# An antibody Fv against a Rieske protein

Our target is a Rieske (2Fe-2S) protein from Paenibacillus, possibly a single domain of it: MKRYLVAKSSDLPEGGRKLADVNGVQIGLFRLGEDYYAWRNMCPHMAAPACRGEVCGTRLPSMVYEYDYGMEGQVLRCPWHGWEFDLRTGRHLVDANVKLIGYKVETEQDQIYVWAP

Our starting binder is this antibody Fv: VH: QVQLVQSGAEVKKPGASVKVSCRASGYTGRYSLDSWVRQAPGQGLEWMGWIFPSVDYSDYSQKLQGRVTMTTDTSTNTVYMELRTLQSDDTAVYYCARESAPPPPSPGDPSEEVWGQGTTVTVSS VL: DVVMTQSPLSLPVTLGQPASISCRSSQSLDDKDFPIILNWFQQGPGQSPRRLIYKVSNRDSGVPDRFSGSGSGTDFTLKISRVEAEDVGVYYCMQMSNFKFTFGGGTKVEIK

In silico complex, binder last:
């Protein structure tokens, strides 16, 4: 495991993302509030570039005649088949056993690092 | 039942451009991967590039980078492939293909893949 | 680019007999965390291609169970357990890595 510099916090606005190549693997770095999340740019379904997808909300469980929308800015939606993932946990919203590959993120002052092999 | 209908055959001179259209009918959700594949006479299949209409994001084969552009018009459910600076070895049948599933799918749902009928592009002086 | 090499280039078969088509990649397609993206396509005479197998071994809807795919690393195989007349045509493997697809050169299956 090695630590790679991926971004400066000054270059990554709230709700922003940055795609980076880390030792031959493309990683999406996402900012949500004061926290950062790094996911491999690969949907576990068919290997689409998941981190190129829309960052959005999702329809929440509700009564049949109701529509509840939530988690705005917290959902990554794969551009190929529309699979939805929680940006904070990487888990698929419908089947939590399905997940994105995540990487540990560390910040030192304004510098953002990702741990990868 | 999705069908892809492509624009008609084209004859071009070297140096010209061609723009082939691919219109989807039936299910028209924006979550798909749309690809272009060509086949020169008597030759195998060659992948040209893809586009994700949902985010208007595309990528191309290294060989064609700089000469090809793929675009989408979601109001007409149509994807376009434009190939510029044509040469005689660009003579081929050009296919579009779409792989999609109804959004949002459950994990494990099978994807559906369909191909257009092909568009013959002939480049001759 | 990953190069896909198919063998044989031409495969004459007797009706009802098995057929086997090989596809080799120039580098391993294995990923410790993700499925291998290796698909098989069939193109009948004068027809558009259609996908038969995706992710090495999964048959598409409507594909007969006489078709099967297997493999890992650099070596992949498409098998037809009993060849039927409608199986004539050219078969292609295709891989995806780094979001780029490449096709093999094709294998022509014909009835002898």
């Amino acid at each position: 495991m090695k630590r790679y510099l991926v971004a400066k916090s000054s270059d990554l606005p709230e709700g922003g993302r940055k795609l980076a190549d880390v030792n031959g693997v493309q990683i999406g770095l996402f900012r949500l509030g004061e926290d950062y999340y790094a996911w491999r740019n690969m949907c576990p379904h068919m290997a689409a570039p998941a981190c190129r997808g829309e960052v959005c909300g999702t329809r929440l469980p509700s009564m049949v005649y109701e529509y509840d929308y939530g988690m705005e800015g917290q959902v990554l939606r794969c551009p190929w088949h529309g699979w939805e993932f929680d940006l904070r946990t990487g888990r698929h919203l419908v089947d939590a056993n399905v997940k994105l590959i995540g990487y540990k993120v560390e910040t030192e002052q304004d510098q953002i690092y990702v741990w990868a092999p | 039942q999705v069908q892809l209908v492509q624009s008609g055959a084209e004859v071009k001179k070297p140096g010209a451009s061609v723009k082939v259209s691919c219109r989807a009918s039936g299910y028209t959700g924006r979550y798909s991967l749309d690809s272009w594949v060509r086949q020169a006479p008597g030759q195998g299949l060659e992948w040209m590039g893809w586009i994700f209409p949902s985010v208007d994001y595309s990528d191309y084969s290294q060989k064609l980078q700089g000469r090809v552009t793929m675009t989408t018009d979601t109001s007409t459910n149509t994807v376009y492939m434009e190939l510029r600076t044509l040469q005689s070895d660009d003579t081929a049948v050009y296919y579009c293909a779409r792989e999609s599933a109804p959004p949002p799918p459950s994990p494990g749902d099978p994807s559906e893949e369909v191909w257009g009928q092909g568009t013959t592009v002939t480049v001759s002086s | 680019d990953v190069v896909m090499t198919q063998s044989p280039l031409s495969l004459p078969v007797t009706l009802g007999q098995p057929a086997s088509i090989s596809c080799r990649s120039s580098q391993s397609l294995d990923d410790k965390d993700f499925p291998i993206i290796l698909n098989w396509f069939q193109q009948g005479p004068g027809q558009s291609p259609r996908r038969l197998i995706y992710k090495v071994s999964n048959r598409d809807s409507g594909v007969p169970d006489r078709f099967s795919g297997s493999g890992s690393g650099t070596d992949f195989t498409l098998k037809i357990s009993r060849v039927e007349a409608e199986d004539v045509g050219v078969y292609y493997c295709m891989q995806m890595s780094n979001f780029k697809f490449t096709f093999g050169g094709g294998t022509k299956v014909e009835i002898k």

The site is mostly loops, including the target's N41–P49 stretch and P79, W80 and H81, with charged R40, R52, E54 and R77 nearby. The heavy chain gathers around the target's W80, while the light chain covers its R40–P49 region. Numbering is sequential along each chain, with no antibody scheme applied.

Every structure and change in binding here comes from computation, and none has been measured. We compare each variant with the baseline, the best design so far.

## CDR-H2 and the light-chain loops

We begin with heavy-chain F52I and light-chain F99H, and predicted affinity falls sharply. The isoleucine keeps the target's P49 and P79 but loses W80. The histidine gains a hydrogen bond to the backbone of target N41 but gives up packing against A48. Either loss could matter, and this pair cannot separate them.

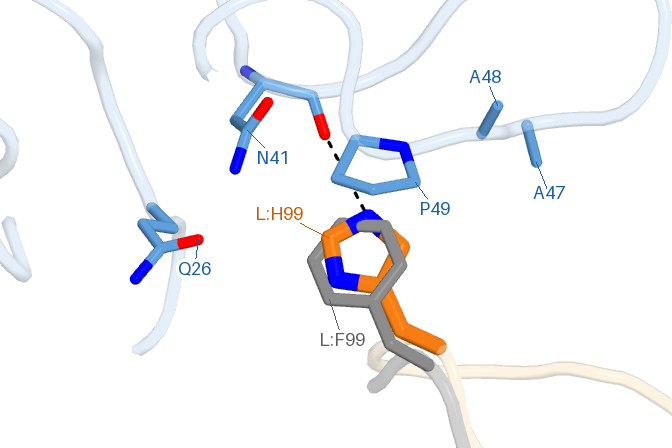
Light-chain F99H near target N41, A48 and P49, with the old side chain gray, the new one orange and target residues blue. The close-ups each come from a single predicted structure, whose polar contacts are dashed; the text counts only contacts that most of the models share.

With heavy-chain V55T and light-chain D33Y, the predicted effect is neutral. Valine rests against the target's G53 and P79, whereas the more polar threonine only grazes them. The tyrosine lies against target I101, as the aspartate did. We keep the baseline.

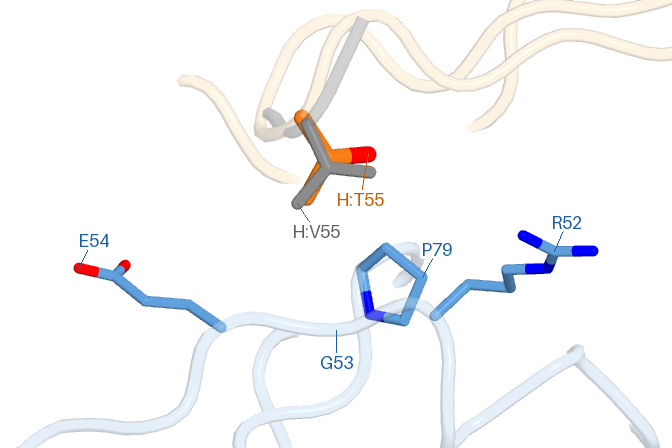
Heavy-chain V55T near target R52, G53, E54 and P79.

## CDR-H1 and CDR-H3

Heavy-chain Y31L/E99I is far less likely to bind, by the model. In the baseline, the tyrosine hydrogen-bonds to target R77 and covers P79, H81 and G82, while the glutamate sits against W80. Both replacements remove polar groups, but the variant has no reliable placement on the target, so we cannot describe its contacts.

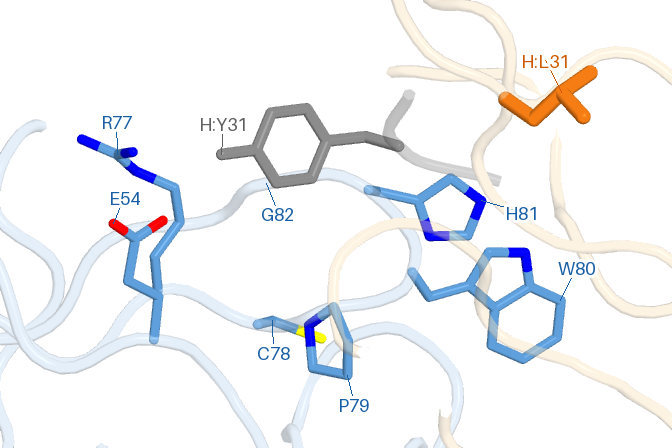
Heavy-chain Y31L, laid onto the baseline's pose, near target R77 and P79–G82.

Next come heavy-chain Y31D and light-chain I36T, and the modelled interface improves. Aspartate turns the hydrogen bond with target R77 into a salt bridge and still touches P79 and G82. Heavy-chain E99 also gains a hydrogen bond to target H81. Light-chain position 36 has no stable contact before or after, so charge pairing is the likelier explanation, though it is not isolated. Both swaps enter the baseline.

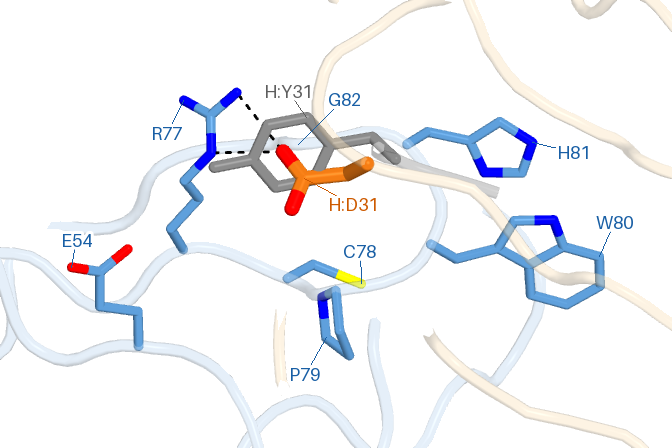
Heavy-chain Y31D near target R77, P79 and G82.

Predicted affinity rises with heavy-chain R30K/S111L. Lysine preserves the salt bridge to target E54 and now lies against R77, despite their like charges. Leucine packs against target H81, which the small serine hardly reached. Closer packing at either position may be responsible, and we carry both swaps forward.

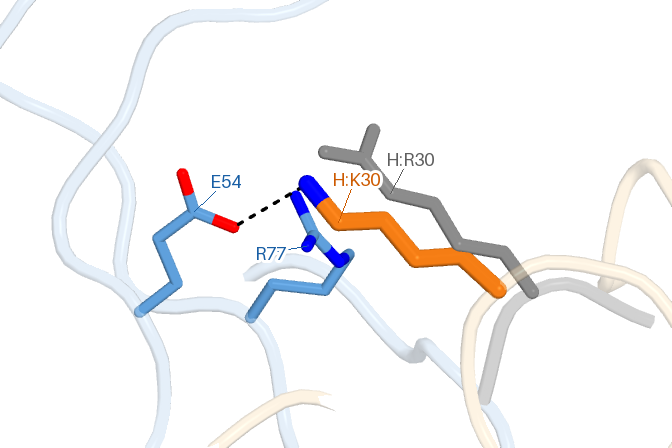
Heavy-chain R30K near target E54 and R77.

For heavy-chain D31W/L111H, the predicted effect is negative. Tryptophan touches the target's R77, H81 and G82 but cannot form the salt bridge, and neighbouring heavy-chain K30 loses its own bridge to target E54. The histidine makes no lasting contact where leucine met target H81. Extra bulk seems a poor substitute for those interactions.

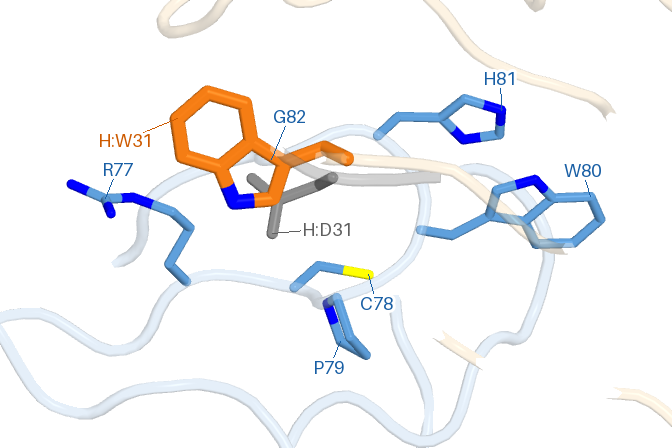
Heavy-chain D31W near target R77, H81 and G82.

The modelled interface deteriorates with heavy-chain L33Y/S100G. Locally, little changes: tyrosine meets target W80 as leucine did, and glycine, like serine, only brushes W80 and H81. Elsewhere, contacts shift both ways, with heavy-chain W50 reaching target W80 and heavy-chain D31 leaving target P79. No clear cause emerges.

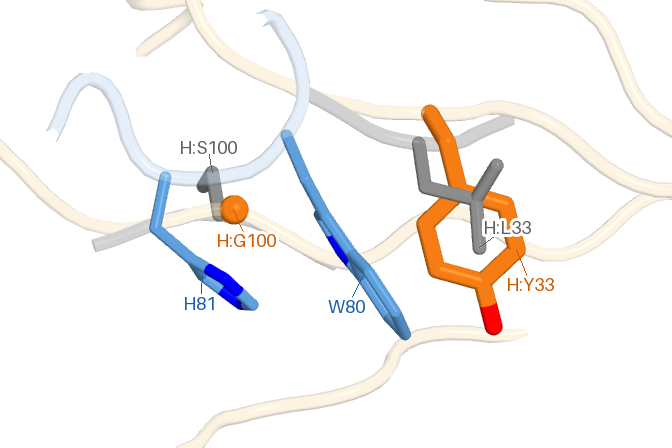
Heavy-chain L33Y/S100G near target W80 and H81.

## The aromatic side chains and their neighbours

Now take heavy-chain K30W with light-chain F34W: predicted affinity falls. The heavy-chain tryptophan has no stable target contact, so the salt bridge to E54 is gone. The light-chain tryptophan keeps the target's R40 and M42 but loses C43, P44 and I101, which phenylalanine reached. A larger ring does not necessarily cover more surface.

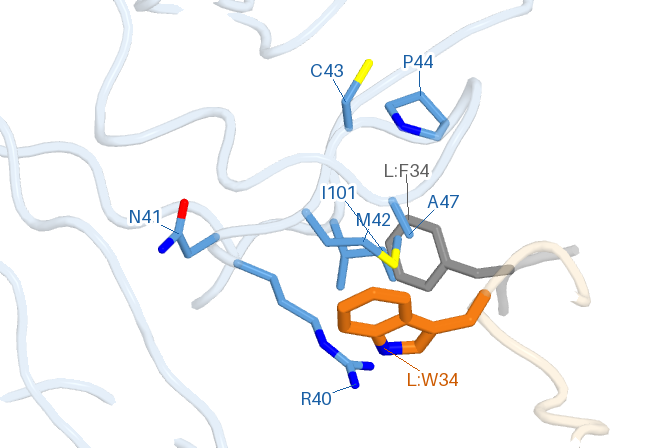
Light-chain F34W near target R40, M42, P44 and I101.

Heavy-chain Y57G with light-chain Y54W has a strongly negative predicted effect. The heavy-chain tyrosine lies across the target's P49 and R52 and hydrogen-bonds to the arginine, and glycine offers nothing in its place. Heavy-chain K30 also loses its salt bridge. Since the light-chain tryptophan still meets target M46, the missing heavy-chain ring is the stronger suspect.

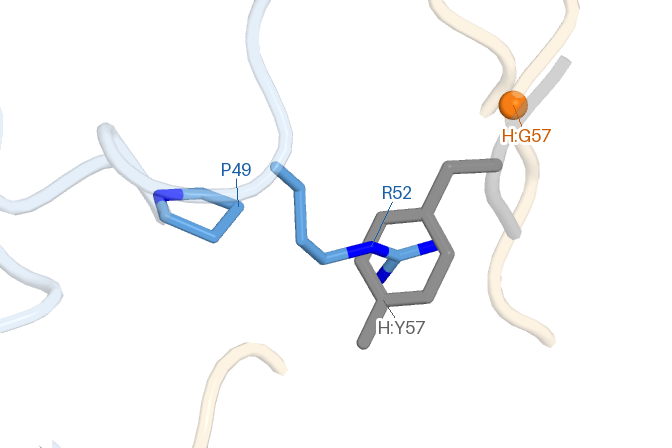
Heavy-chain Y57G near target P49 and R52.

Pair heavy-chain E99A with light-chain F101L, and the modelled interface deteriorates badly. Alanine retains the backbone hydrogen bond and packing with target W80, but the glutamate's side-chain hydrogen bonds to W80 and H81 disappear. The light-chain swap gives up only a glancing contact with target W80. That suggests the carboxylate matters, although some light-chain packing is lost elsewhere too.

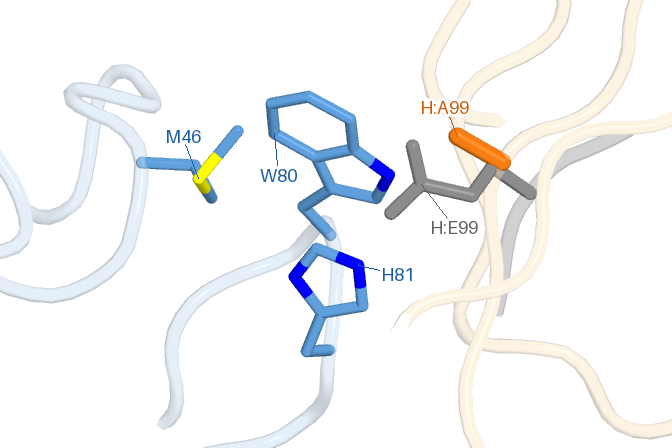
Heavy-chain E99A near target M46, W80 and H81.

Predicted affinity holds about level with heavy-chain F52L and light-chain F34M. Leucine reaches the target's P49, P79 and W80 just as phenylalanine does, so an aromatic ring appears optional there. Methionine keeps only target M42, which hints that the broad contact of light-chain F34 contributes less than it seems to. The baseline stands.

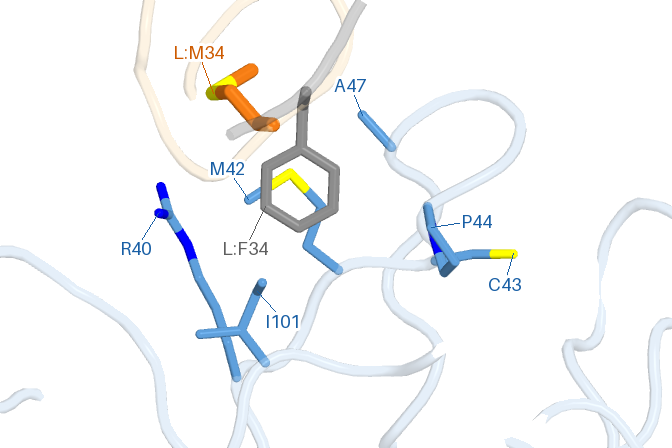
Light-chain F34M near target R40, M42, P44 and I101.

By the model, heavy-chain D31S/E99M is much less likely to bind. Serine touches target H81 but loses the salt bridge to R77. Methionine stays against target W80 without any of the glutamate's hydrogen bonds, and heavy-chain K30 parts from target E54. The loss of this polar network plausibly explains the result, though we cannot apportion it between the swaps.

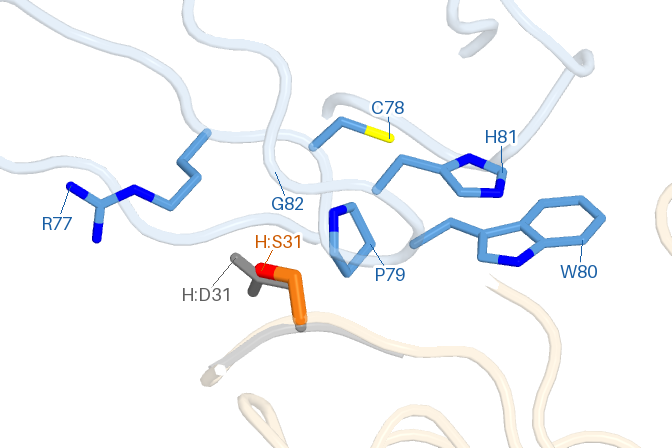
Heavy-chain D31S near target R77, P79 and H81.

## CDR-H2 and the loops around target W80

Heavy-chain V55Q/Y57L sends predicted affinity steeply down. Glutamine keeps the valine's contacts and adds a hydrogen bond to the backbone of target E54. Leucine still touches target R52 but loses the hydrogen bond and the contact with P49, while CDR-H1 loosens from target P79. Notice that a new hydrogen bond does not guarantee a better design.

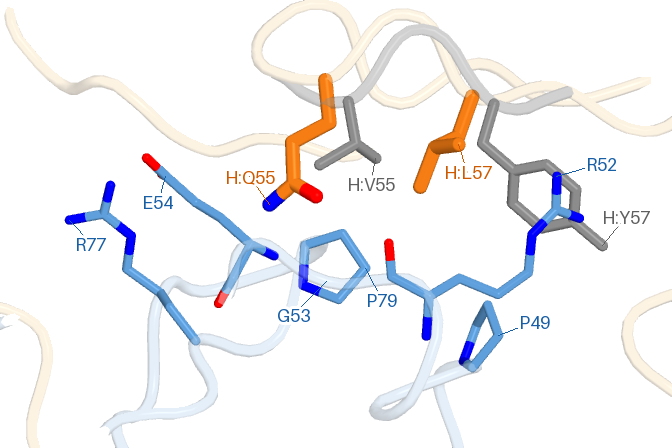
Heavy-chain V55Q/Y57L near target P49, R52, E54 and P79.

The predicted effect of heavy-chain L33H with light-chain F34G is neutral. Histidine stays against target W80 and adds a hydrogen bond to it. Glycine surrenders nearly all the phenylalanine's contacts, although light-chain P35 now meets target M42. Heavy-chain Y57 also loses its hydrogen bond to target R52, so that bond alone seems dispensable. Neither swap is kept.

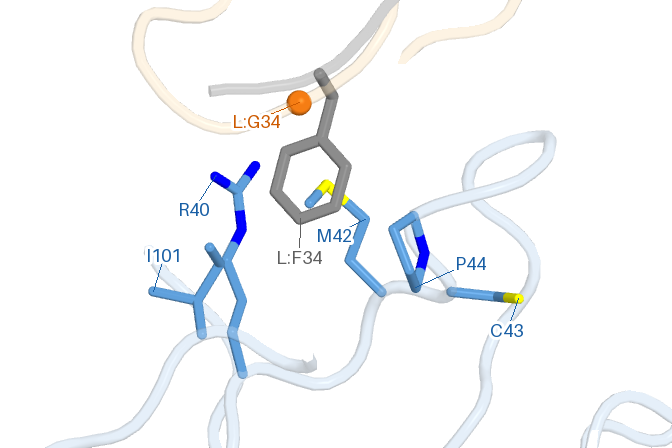
Light-chain F34G near target R40, M42, P44 and I101.

With heavy-chain Y57R/S106N, the modelled interface deteriorates severely. The tyrosine's place beside target P49 and R52 goes to a positive side chain, which could repel that arginine. The serine only skims target W83. Repulsion remains a guess, because the model finds no dependable pose for this variant.

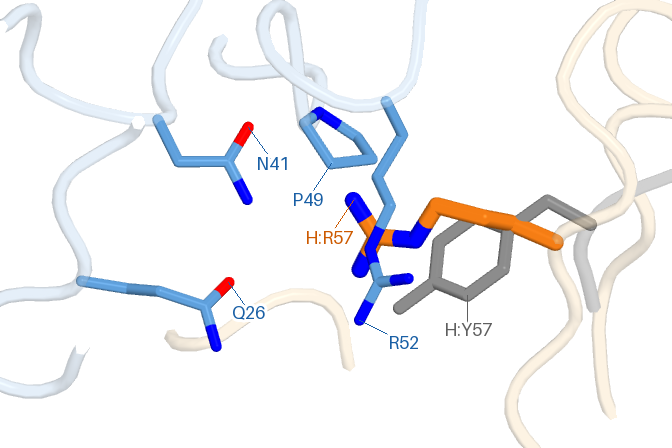
Heavy-chain Y57R, laid onto the baseline's pose, near target P49 and R52.

Heavy-chain F52T/S106E leaves predicted affinity roughly unchanged, and the baseline stays. Threonine holds only target P79, but heavy-chain W50 now covers P49 and W80, perhaps compensating. The glutamate picks up target V94. Since leaving W80 is tolerated here, the earlier drop with heavy-chain F52I may owe more to its partner, light-chain F99H.

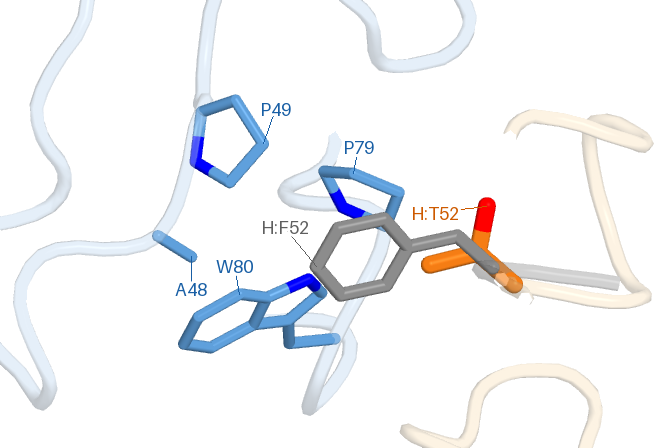
Heavy-chain F52T near target P49, P79 and W80.

For heavy-chain L33G with light-chain F34G, the predicted effect is positive, and both swaps join the baseline. The glycines hardly touch the target's W80 and M42, respectively. Meanwhile, heavy-chain W50 meets target W80, heavy-chain E99 packs against H81 and heavy-chain L111 reaches H45. The same light-chain swap was neutral alongside heavy-chain L33H, so in this setting the model prefers glycine to histidine at heavy-chain 33. It may give its neighbours room to settle, though the contacts do not establish that.

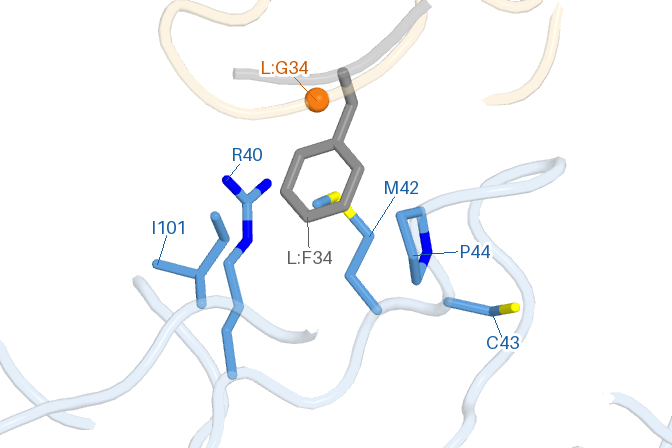
Light-chain F34G near target R40, M42, C43 and P44.

## The whole interface

The best design overall carries heavy-chain R30K/Y31D/L33G/S111L and light-chain F34G/I36T. By the model, it is far more likely to bind than the starting Fv, and its interface is predicted with confidence.

Here is its sequence: VH: QVQLVQSGAEVKKPGASVKVSCRASGYTGKDSGDSWVRQAPGQGLEWMGWIFPSVDYSDYSQKLQGRVTMTTDTSTNTVYMELRTLQSDDTAVYYCARESAPPPPSPGDPLEEVWGQGTTVTVSS VL: DVVMTQSPLSLPVTLGQPASISCRSSQSLDDKDGPTILNWFQQGPGQSPRRLIYKVSNRDSGVPDRFSGSGSGTDFTLKISRVEAEDVGVYYCMQMSNFKFTFGGGTKVEIK

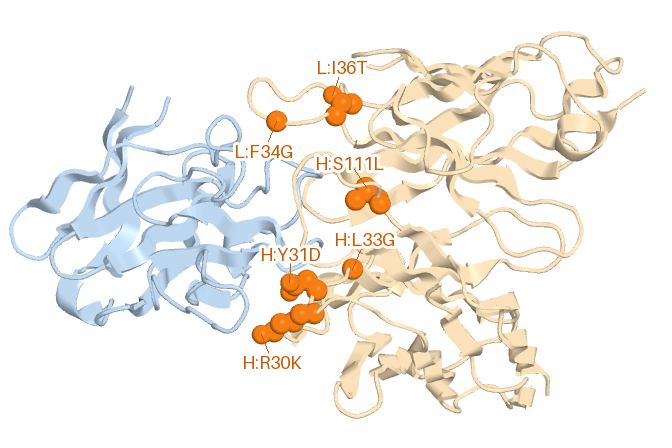
The final complex, with the target pale blue, the binder pale orange and side chains that differ from the start as orange spheres.

So what does this target want? With the caution that swaps always came in pairs, the predictions favor complementary charges in CDR-H1: lysine at heavy-chain 30 for target E54, and aspartate at heavy-chain 31 for target R77. They favor glutamate at heavy-chain 99 against the target's W80 and H81, and tyrosine at heavy-chain 57 across its P49 and R52. Every variant replacing either of those residues suffers a large predicted loss.

Around this core, the model favors leucine at heavy-chain 111 beside the target's H45 and H81, and glycine at heavy-chain 33. It tolerates some smaller side chains at heavy-chain 52 and needs no ring at light-chain 34. Light-chain F99 seems worth keeping against the target's N41, A48 and P49, while the light-chain contacts with target R40, M46 and A47 remain only partly tested.

The predictions argue against trading the charged residues for bulk, putting nonpolar side chains at heavy-chain 99, or removing the heavy-chain 57 ring. They favor matched charges and well-placed packing, with small side chains where a large one adds little.